Researcher: Which surface of the target, a DUF2442 domain-containing protein from Hyphomicrobiales, does this antibody Fv cover?

Target: MTEIVAIQSAEPVIFGVLKIVWSDGFEGVVDLRPLIAKGEMFEFLRAAPARFATVQREPYGHKIFWLDDQGDEIDFGSSSLRQRAERQAGLLHLAS

Starting Fv: VH: EVQLVQSGAEVKKPGSSVKVSCKASGGTFSSFNVSWVRQAPGQGLEWMGAIITLFDLTNYAQKFQGRVTITADESTSTAYMELSSLRSEDTAVYYCARSNLAKSRKYYWGQGTLVTVSS VL: NFMLTQPHSVSESPGKTVTISCTRSSGNIRDGFVQWYQQRPGSAPTTVIYEDNKRPSGVPDRFSGSIDSSSNSASLTISGLKTEDEADYYCQSSDRLLNIYIFGGGTKLTVL

Predicted complex (target, then binder):
Amino acid sequence: MTEIVAIQSAEPVIFGVLKIVWSDGFEGVVDLRPLIAKGEMFEFLRAAPARFATVQREPYGHKIFWLDDQGDEIDFGSSSLRQRAERQAGLLHLAS
Amino acid sequence: EVQLVQSGAEVKKPGSSVKVSCKASGGTFSSFNVSWVRQAPGQGLEWMGAIITLFDLTNYAQKFQGRVTITADESTSTAYMELSSLRSEDTAVYYCARSNLAKSRKYYWGQGTLVTVSS
Amino acid sequence: NFMLTQPHSVSESPGKTVTISCTRSSGNIRDGFVQWYQQRPGSAPTTVIYEDNKRPSGVPDRFSGSIDSSSNSASLTISGLKTEDEADYYCQSSDRLLNIYIFGGGTKLTVL
């Protein structure tokens, strides 16, 4: 019954950090700050941090995205976000 | 404009290994997804695996698990696919394919690398 | 794992419309994005559709992709068919559980 891991919601917590709920009931906080700091494609977010809150979910929950200054989608896929959320949750568990 | 340039054709003996490179030229890539796909003579496309450099993740097709290693060097914008324990049925053209995570959703394919496995 | 089944071949006349199907054997076609690739003889593949129904830059709008959940399939539709469209076409989708990708067997399009 858990063959589908789709994003149900993605909410900004702080700049570069999202709380994501997946279709299997898993909830995770995903820290994207290290990734956003590196990529040239994320400059529009670094230059105007309030734009982070404009994140959108693809209607079937395959990805989330922002629109940059040229109207191009800058995105993160559901499975990649889920794997990062699970790693981050495991690291927090071990560190505590 | 971005081009994917692969290393040249190789002739290999059974039991050996091959490492094919795929360099992105033109433009700057700070993160990218690279898939490796092969095509035996007269056959269809077969997905081998991928690396998602942004998440430092690799995934391999079950068929190649244990024989394939995909890596990337971000400083040179180059991905690599190494296939070990070569057999004659590994004779194929090997392609890298890259999707841009962002701008204009441009999809790029390398020119292909012929690997011939024969004694 | 699932399979993606395509017709072995299709043919149609210039100026007409052709549709190539891609049926998923198990699971839901909506479980992952579908891509379509074109390969002319002796050439590397090119991507004509990504994320079910989107076209990369430079791909004509006569190429379109769609999903039919009721038949658990994807389709590539080429309208205004041209002789240069004669090629092999492959669909591709993902296995969410294993985070891997599967190609269809390919369809040879002949433009007569």
């Amino acid at each position: 019954m858990t063959e589908i891991v789709a994003i149900q919601s993605a909410e900004p917590v702080i700049f570069g950090v999202l709380k994501i709920v997946w279709s299997d009931g898993f909830e995770g906080v995903v820290d994207l700050r290290p990734l956003i700091a590196k990529g040239e494609m994320f400059e529009f977010l670094r230059a105007a941090p309030a734009r982070f809150a404009t994140v959108q979910r693809e209607p079937y929950g395959h990805k989330i995205f922002w629109l940059d200054d040229q109207g191009d989608e800058i995105d993160f896929g559901s499975s990649s976000l889920r794997q990062r959320a699970e790693r981050q949750a495991g690291l927090l568990h071990l560190a505590s | 404009e971005v081009q994917l340039v692969q290393s040249g054709a190789e002739v290999k003996k059974p039991g050996s290994s091959v490492k094919v490179s795929c360099k992105a030229s033109g433009g700057t890539f700070s993160s990218f997804n690279v898939s490796w796909v092969r095509q035996a003579p007269g056959q269809g496309l077969e997905w081998m695996g991928a690396i998602i450099t942004l998440f430092d993740l690799t995934n391999y097709a079950q068929k190649f698990q244990g024989r394939v290693t995909i890596t990337a060097d971000e400083s040179t914008s180059t991905a690599y696919m190494e296939l070990s324990s070569l057999r004659s049925e590994d004779t194929a053209v090997y392609y890298c394919a890259r999707s841009n995570l962002a701008k204009s959703r441009k999809y790029y394919w390398g020119q292909g690398t012929l690997v011939t496995v024969s004694s | 794992n699932f399979m993606l089944t395509q017709p072995h071949s299709v043919s149609e006349s210039p100026g007409k419309t052709v549709t190539i199907s891609c049926t998923r054997s198990s699971g839901n076609i909506r479980d992952g994005f579908v891509q379509w690739y074109q390969q002319r003889p002796g050439s590397a593949p090119t991507t004509v559709i990504y994320e079910d129904n989107k076209r990369p830059s430079g791909v004509p709008d006569r190429f379109s992709g769609s999903i039919d959940s009721s038949s658990n399939s994807a389709s590539l539709t080429i309208s205004g068919l041209k002789t240069e469209d004669e090629a092999d076409y492959y669909c591709q989708s993902s296995d969410r559980l294993l985070n891997i990708y599967i190609f269809g067997g390919g369809t040879k399009l002949t433009v007569l």

Modeller: It covers helices bearing hydrophobic and polar side chains, strands rich in acidic residues, and nearby loops. All structures and effects on binding here are a prediction model's presumably reasonable guesses, not measurements. H: and L: mark the binder's heavy and light chains, each numbered sequentially; unprefixed residues are the target's.

Researcher: What does L:R96M, in CDR-L3, do?

Modeller: The starting Fv has no reliable placement on the target, so the contacts of L:Arg96 are unknown. Predicted binding is weaker. The mutant's placement is also uncertain, leaving no structural explanation.

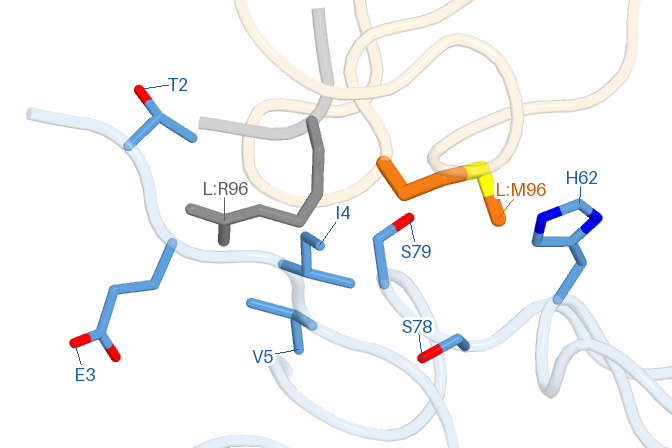
L:R96M near the target's Ile4, Val5 and His62, with the old side chain gray, the new one orange and target residues blue. Each close-up shows one of several predicted models, with close polar atoms joined by dashes; a bond that most other predictions lack is treated as absent in the text.

Researcher: And L:R96L?

Modeller: Replacing the same arginine with leucine is predicted to diminish binding. Again there are no trustworthy contacts to interpret, and the start remains the current lead.

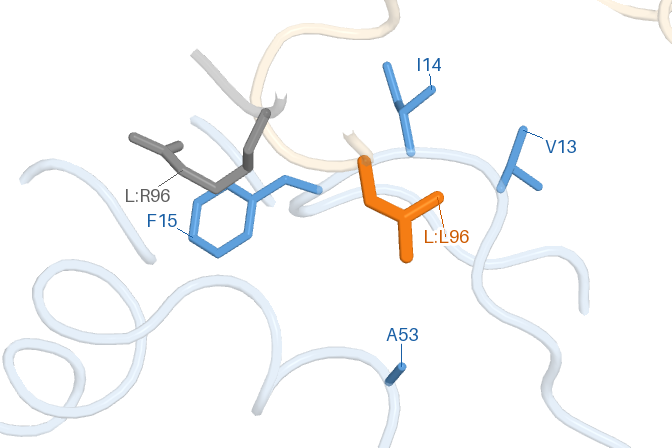
L:R96L near the target's Val13, Ile14 and Phe15, with the old binder laid onto the new pose.

Researcher: What about H:F29Y in CDR-H1 together with L:L97R in CDR-L3?

Modeller: Neither old residue has known contacts. Predicted binding is stronger, and both changes are kept. In the now credible pose, L:Arg97 lies against Thr2, Glu3 and Ile4, while H:Tyr29 makes no consistent contact. Arginine may suit that acidic neighbourhood, but neither change can be credited alone.

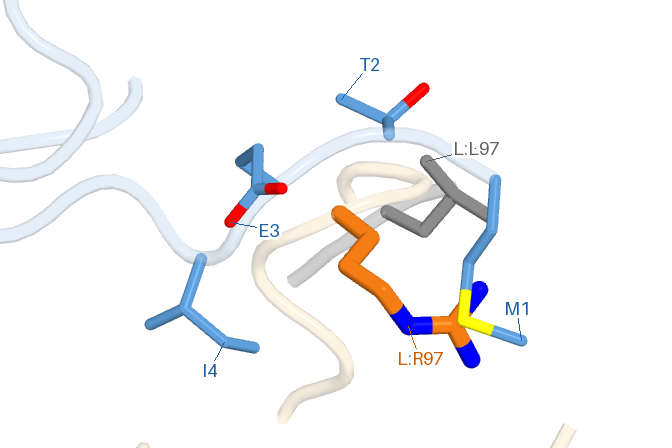
L:L97R beside the target's Thr2, Glu3 and Ile4.

Researcher: How does L:N99E fare?

Modeller: L:Asn99, in CDR-L3, hydrogen-bonds to Ser79. Predicted binding is essentially unchanged, so asparagine stays. Glutamate touches Ser79 without that bond, while H:Arg105 gains a salt bridge to Asp72, perhaps compensating.

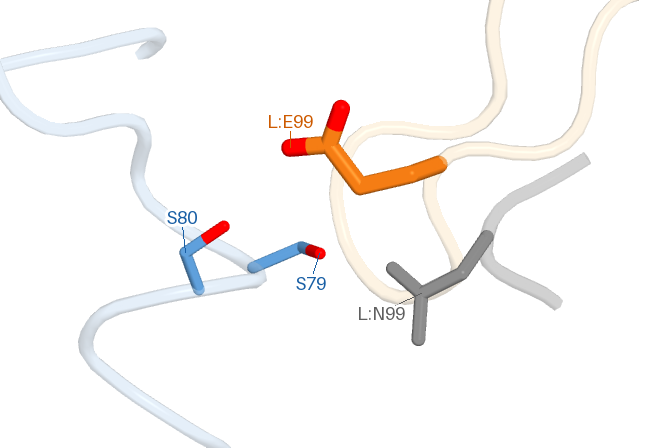
L:N99E near the target's Ser79 and Ser80, with the old binder laid onto the new pose.

Researcher: What happens with L:R96L in the current lead?

Modeller: Here L:Arg96 rests against His62. The change is predicted to diminish binding greatly, and the mutant cannot be placed reliably. A purely hydrophobic side chain may be ill suited to this position.

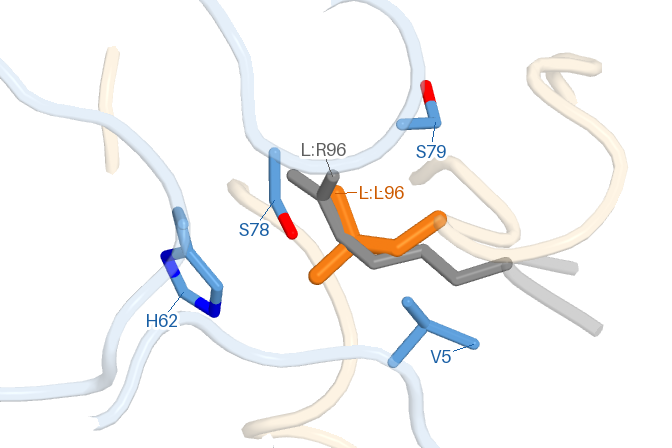
L:R96L near the target's Val5, His62, Ser78 and Ser79.

Researcher: And H:L57I, in CDR-H2?

Modeller: H:Leu57 touches Gln83 on a target helix. Isoleucine is predicted to boost binding and is carried forward. It meets Ser80 and Gln83, and H:Arg105 gains a salt bridge to Asp72. Branching closer to the backbone may fit this spot better.

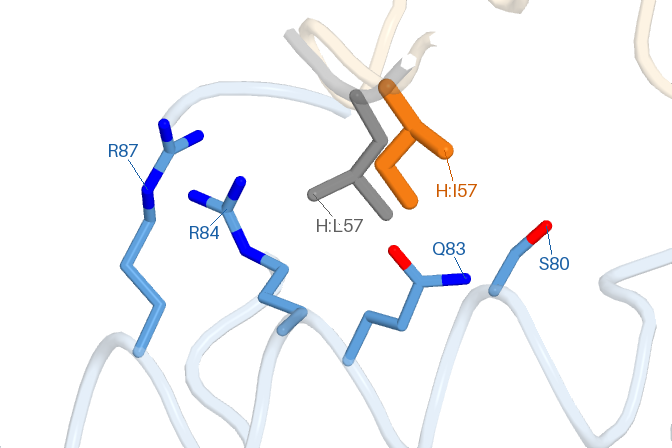
H:L57I beside the target's Ser80, Gln83, Arg84 and Arg87.

Researcher: What does L:R97F do?

Modeller: L:Arg97 now only grazes Glu3 and Ile4. Predicted binding is weaker with phenylalanine. The ring finds no lasting contact, and H:Lys103 loses its salt bridge to Asp72. A flexible, charged residue may be more at home beside this target loop.

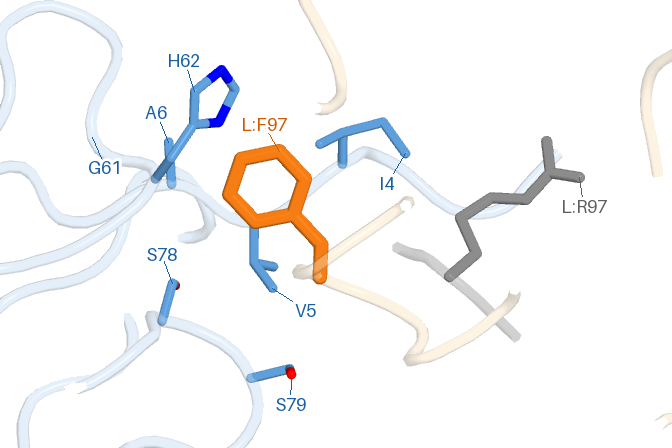
L:R97F near the target's Ile4, Val5 and His62, with the old binder laid onto the new pose.

Researcher: How about H:L54I?

Modeller: H:Leu54, in CDR-H2, nestles against Leu35, Phe42 and Phe76. This change is predicted to diminish binding. Isoleucine misses Phe76, and although H:Arg105 now pairs with Asp75, both it and H:Lys103 lose their salt bridges to Asp72. Leucine's shape probably reaches into this hydrophobic patch better.

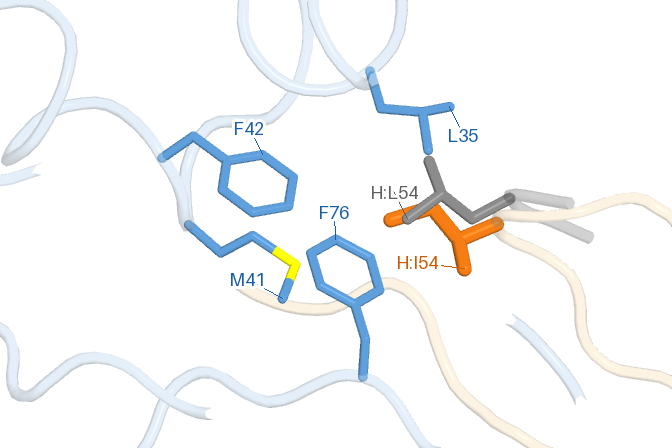
H:L54I among the target's Leu35, Met41, Phe42 and Phe76.

Researcher: And L:R96Y?

Modeller: In the current lead, L:Arg96 hydrogen-bonds to the Val5 backbone and touches Ala6 and His62. Predicted binding is much weaker. Tyrosine contacts Ile4, Val5, Ala6, His62 and Ser78, with a backbone hydrogen bond to Ser79, while H:Arg105 loses its bridge to Asp72. The local contacts do not explain so large a drop.

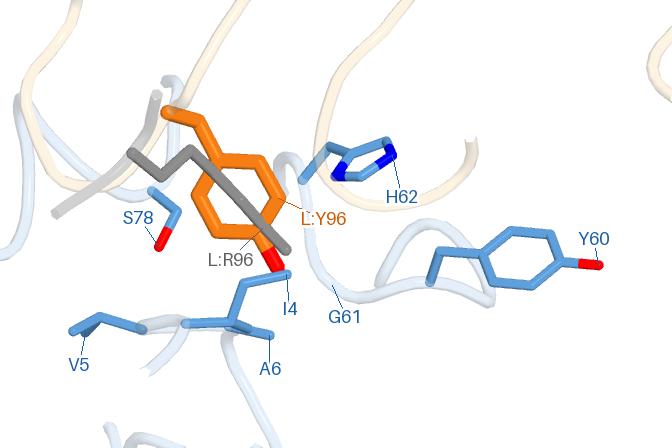
L:R96Y beside the target's Ile4, Val5, Ala6, His62 and Ser78.

Researcher: What comes of H:F55I?

Modeller: H:Phe55, in CDR-H2, sits among Leu35, Phe76, Ser80, Leu81 and Arg84. Isoleucine is predicted to diminish binding sharply. No dependable pose remains, suggesting that the smaller side chain cannot fill the space the ring occupies.

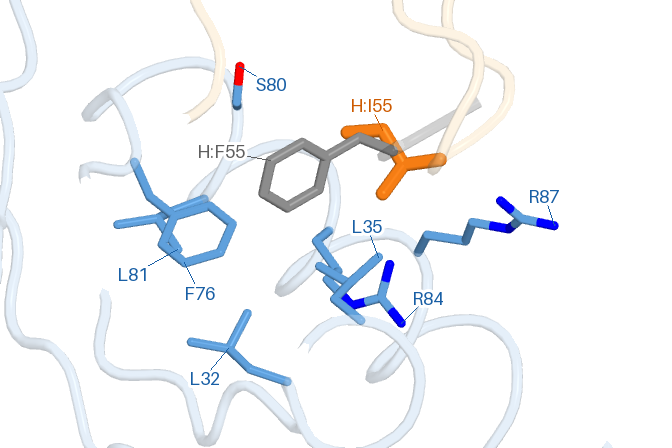
H:F55I among the target's Leu35, Phe76, Leu81 and Arg84.

Researcher: And L:F33L, in CDR-L1?

Modeller: L:Phe33 lies against Glu58, His62 and Lys63. For this mutant, predicted binding is weaker. Leucine retains only His62, and the bridge from H:Lys103 to Asp72 disappears. A broad ring probably spans these side chains better.

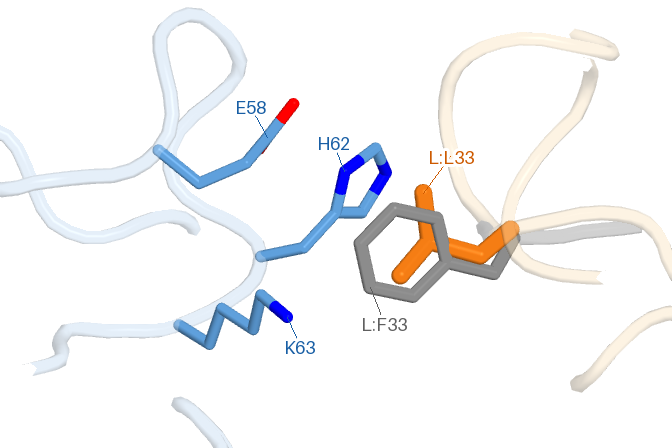
L:F33L beside the target's Glu58, His62 and Lys63.

Researcher: What does L:R96E do?

Modeller: It removes the arginine that contacts Val5, Ala6 and His62. The change is predicted to boost binding and joins the current lead. Glutamate only brushes Val5 and Ser79. Elsewhere, H:Tyr29 settles against Glu40 and Met41, H:Ser30 gains a backbone hydrogen bond to Glu40, and H:Arg105 loses its bridge to Asp72. The benefit may come from how the whole Fv sits.

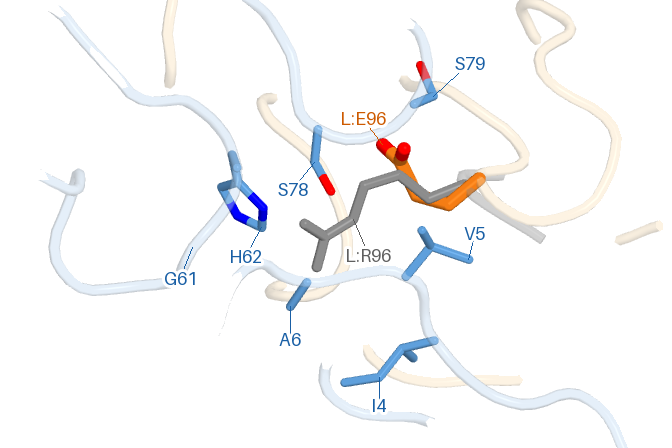
L:R96E near the target's Val5, His62 and Ser79.

Researcher: What about the reversal H:I57L?

Modeller: H:Ile57 contacts Ser80 and Gln83. Predicted binding is weaker, so isoleucine stays. Leucine touches the same residues, so the contacts do not explain the difference, though both comparisons favor isoleucine.

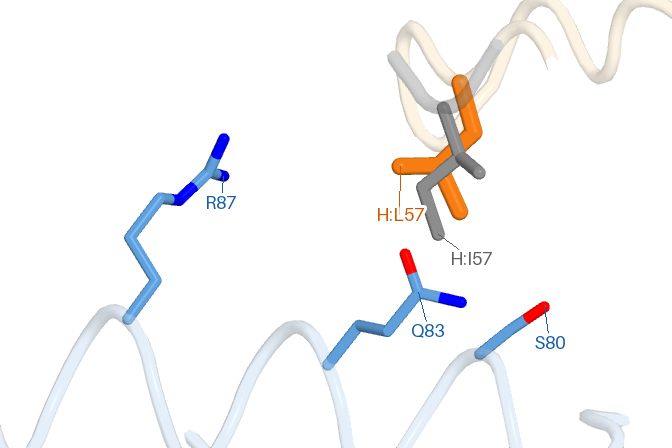
H:I57L beside the target's Ser80, Gln83 and Arg87.

Researcher: How does L:R30K fare?

Modeller: L:Arg30, in CDR-L1, leans on Tyr60 and hydrogen-bonds to it, and also has a backbone hydrogen bond to His62. Lysine is predicted to diminish binding. It keeps these contacts except the Tyr60 hydrogen bond, and H:Lys103 loses a backbone bond to Glu73. Arginine's branched tip may offer better bonding geometry.

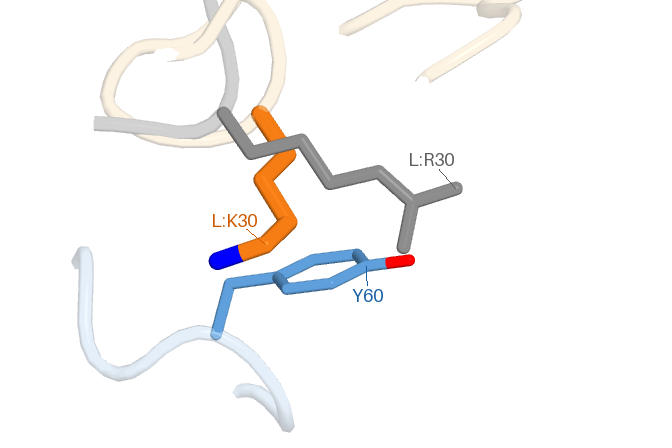
L:R30K beside the target's Tyr60.

Researcher: And L:E51A, in CDR-L2?

Modeller: L:Glu51 forms a salt bridge with Lys63 but sits near the like-charged Glu73 and Asp75. Predicted binding is far weaker, and the pose becomes uncertain. The bridge seemingly outweighs any repulsion.

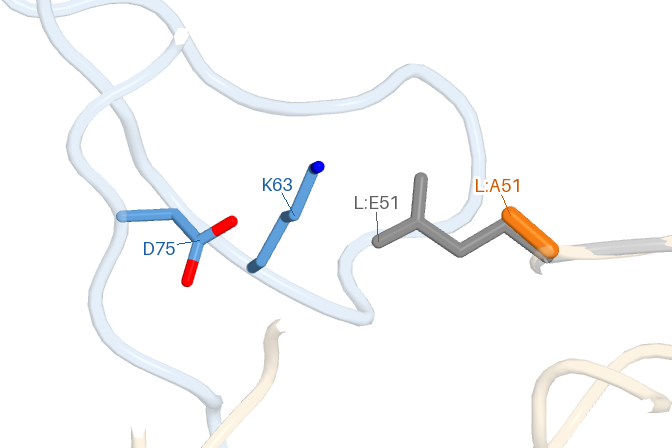
L:E51A near the target's Lys63 and Asp75, with the mutant laid onto the earlier design's pose.

Researcher: What about H:L101A, in CDR-H3?

Modeller: H:Leu101 rests on Met41. Alanine is predicted to boost binding and is kept. It hardly reaches Met41, but H:Ala102 now contacts that residue and forms a backbone-to-backbone hydrogen bond with Asp75, while H:Lys103 loses its backbone bond to Glu73. L:Glu51 also settles against Lys63. Less bulk may let the loop align better with the target strand.

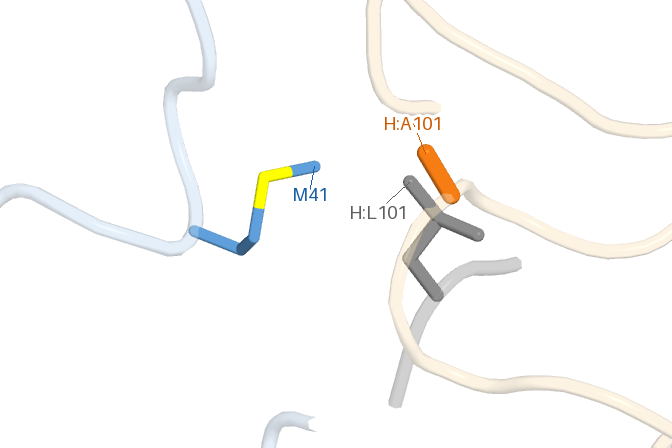
H:L101A beside the target's Met41.

Researcher: Which design ranks highest overall?

Modeller: The one carrying H:F29Y, H:L57I, H:L101A, L:R96E and L:L97R. Its predicted binding is far stronger than the start's, and its interface is modelled with confidence.

Final Fv: VH: EVQLVQSGAEVKKPGSSVKVSCKASGGTYSSFNVSWVRQAPGQGLEWMGAIITLFDITNYAQKFQGRVTITADESTSTAYMELSSLRSEDTAVYYCARSNAAKSRKYYWGQGTLVTVSS VL: NFMLTQPHSVSESPGKTVTISCTRSSGNIRDGFVQWYQQRPGSAPTTVIYEDNKRPSGVPDRFSGSIDSSSNSASLTISGLKTEDEADYYCQSSDERLNIYIFGGGTKLTVL

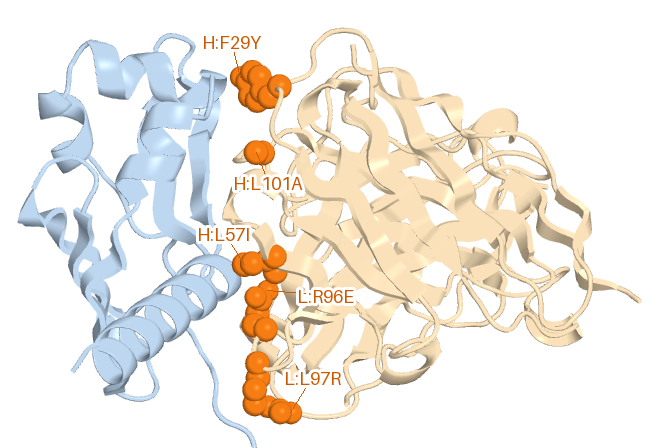
The final complex, with the target pale blue, the binder pale orange and side chains that differ from the start as orange spheres.

Researcher: What does this target want from a binder?

Modeller: The predictions favor closely fitting hydrophobic side chains in CDR-H2: H:Leu54 and the aromatic H:Phe55 at the patch around Leu35, and H:Ile57 beside Ser80 and Gln83. In CDR-H3 they favor the small H:Ala101, with the neighbouring backbone bonded to Asp75.

On the light chain, they favor acidic L:Glu51 opposite Lys63, aromatic L:Phe33 across Glu58, His62 and Lys63, and L:Arg30 at Tyr60. L:Glu96, which hydrogen-bonds to Ser79 in the final design, outranks arginine, while L:Arg97 outranks phenylalanine.

The predictions argue most against replacing the H:Phe55 ring with isoleucine, removing the L:Glu51 charge, or putting leucine or tyrosine at light-chain position 96. Even exchanging leucine and isoleucine shifts predicted binding, so side chains should match this surface in shape as well as chemistry.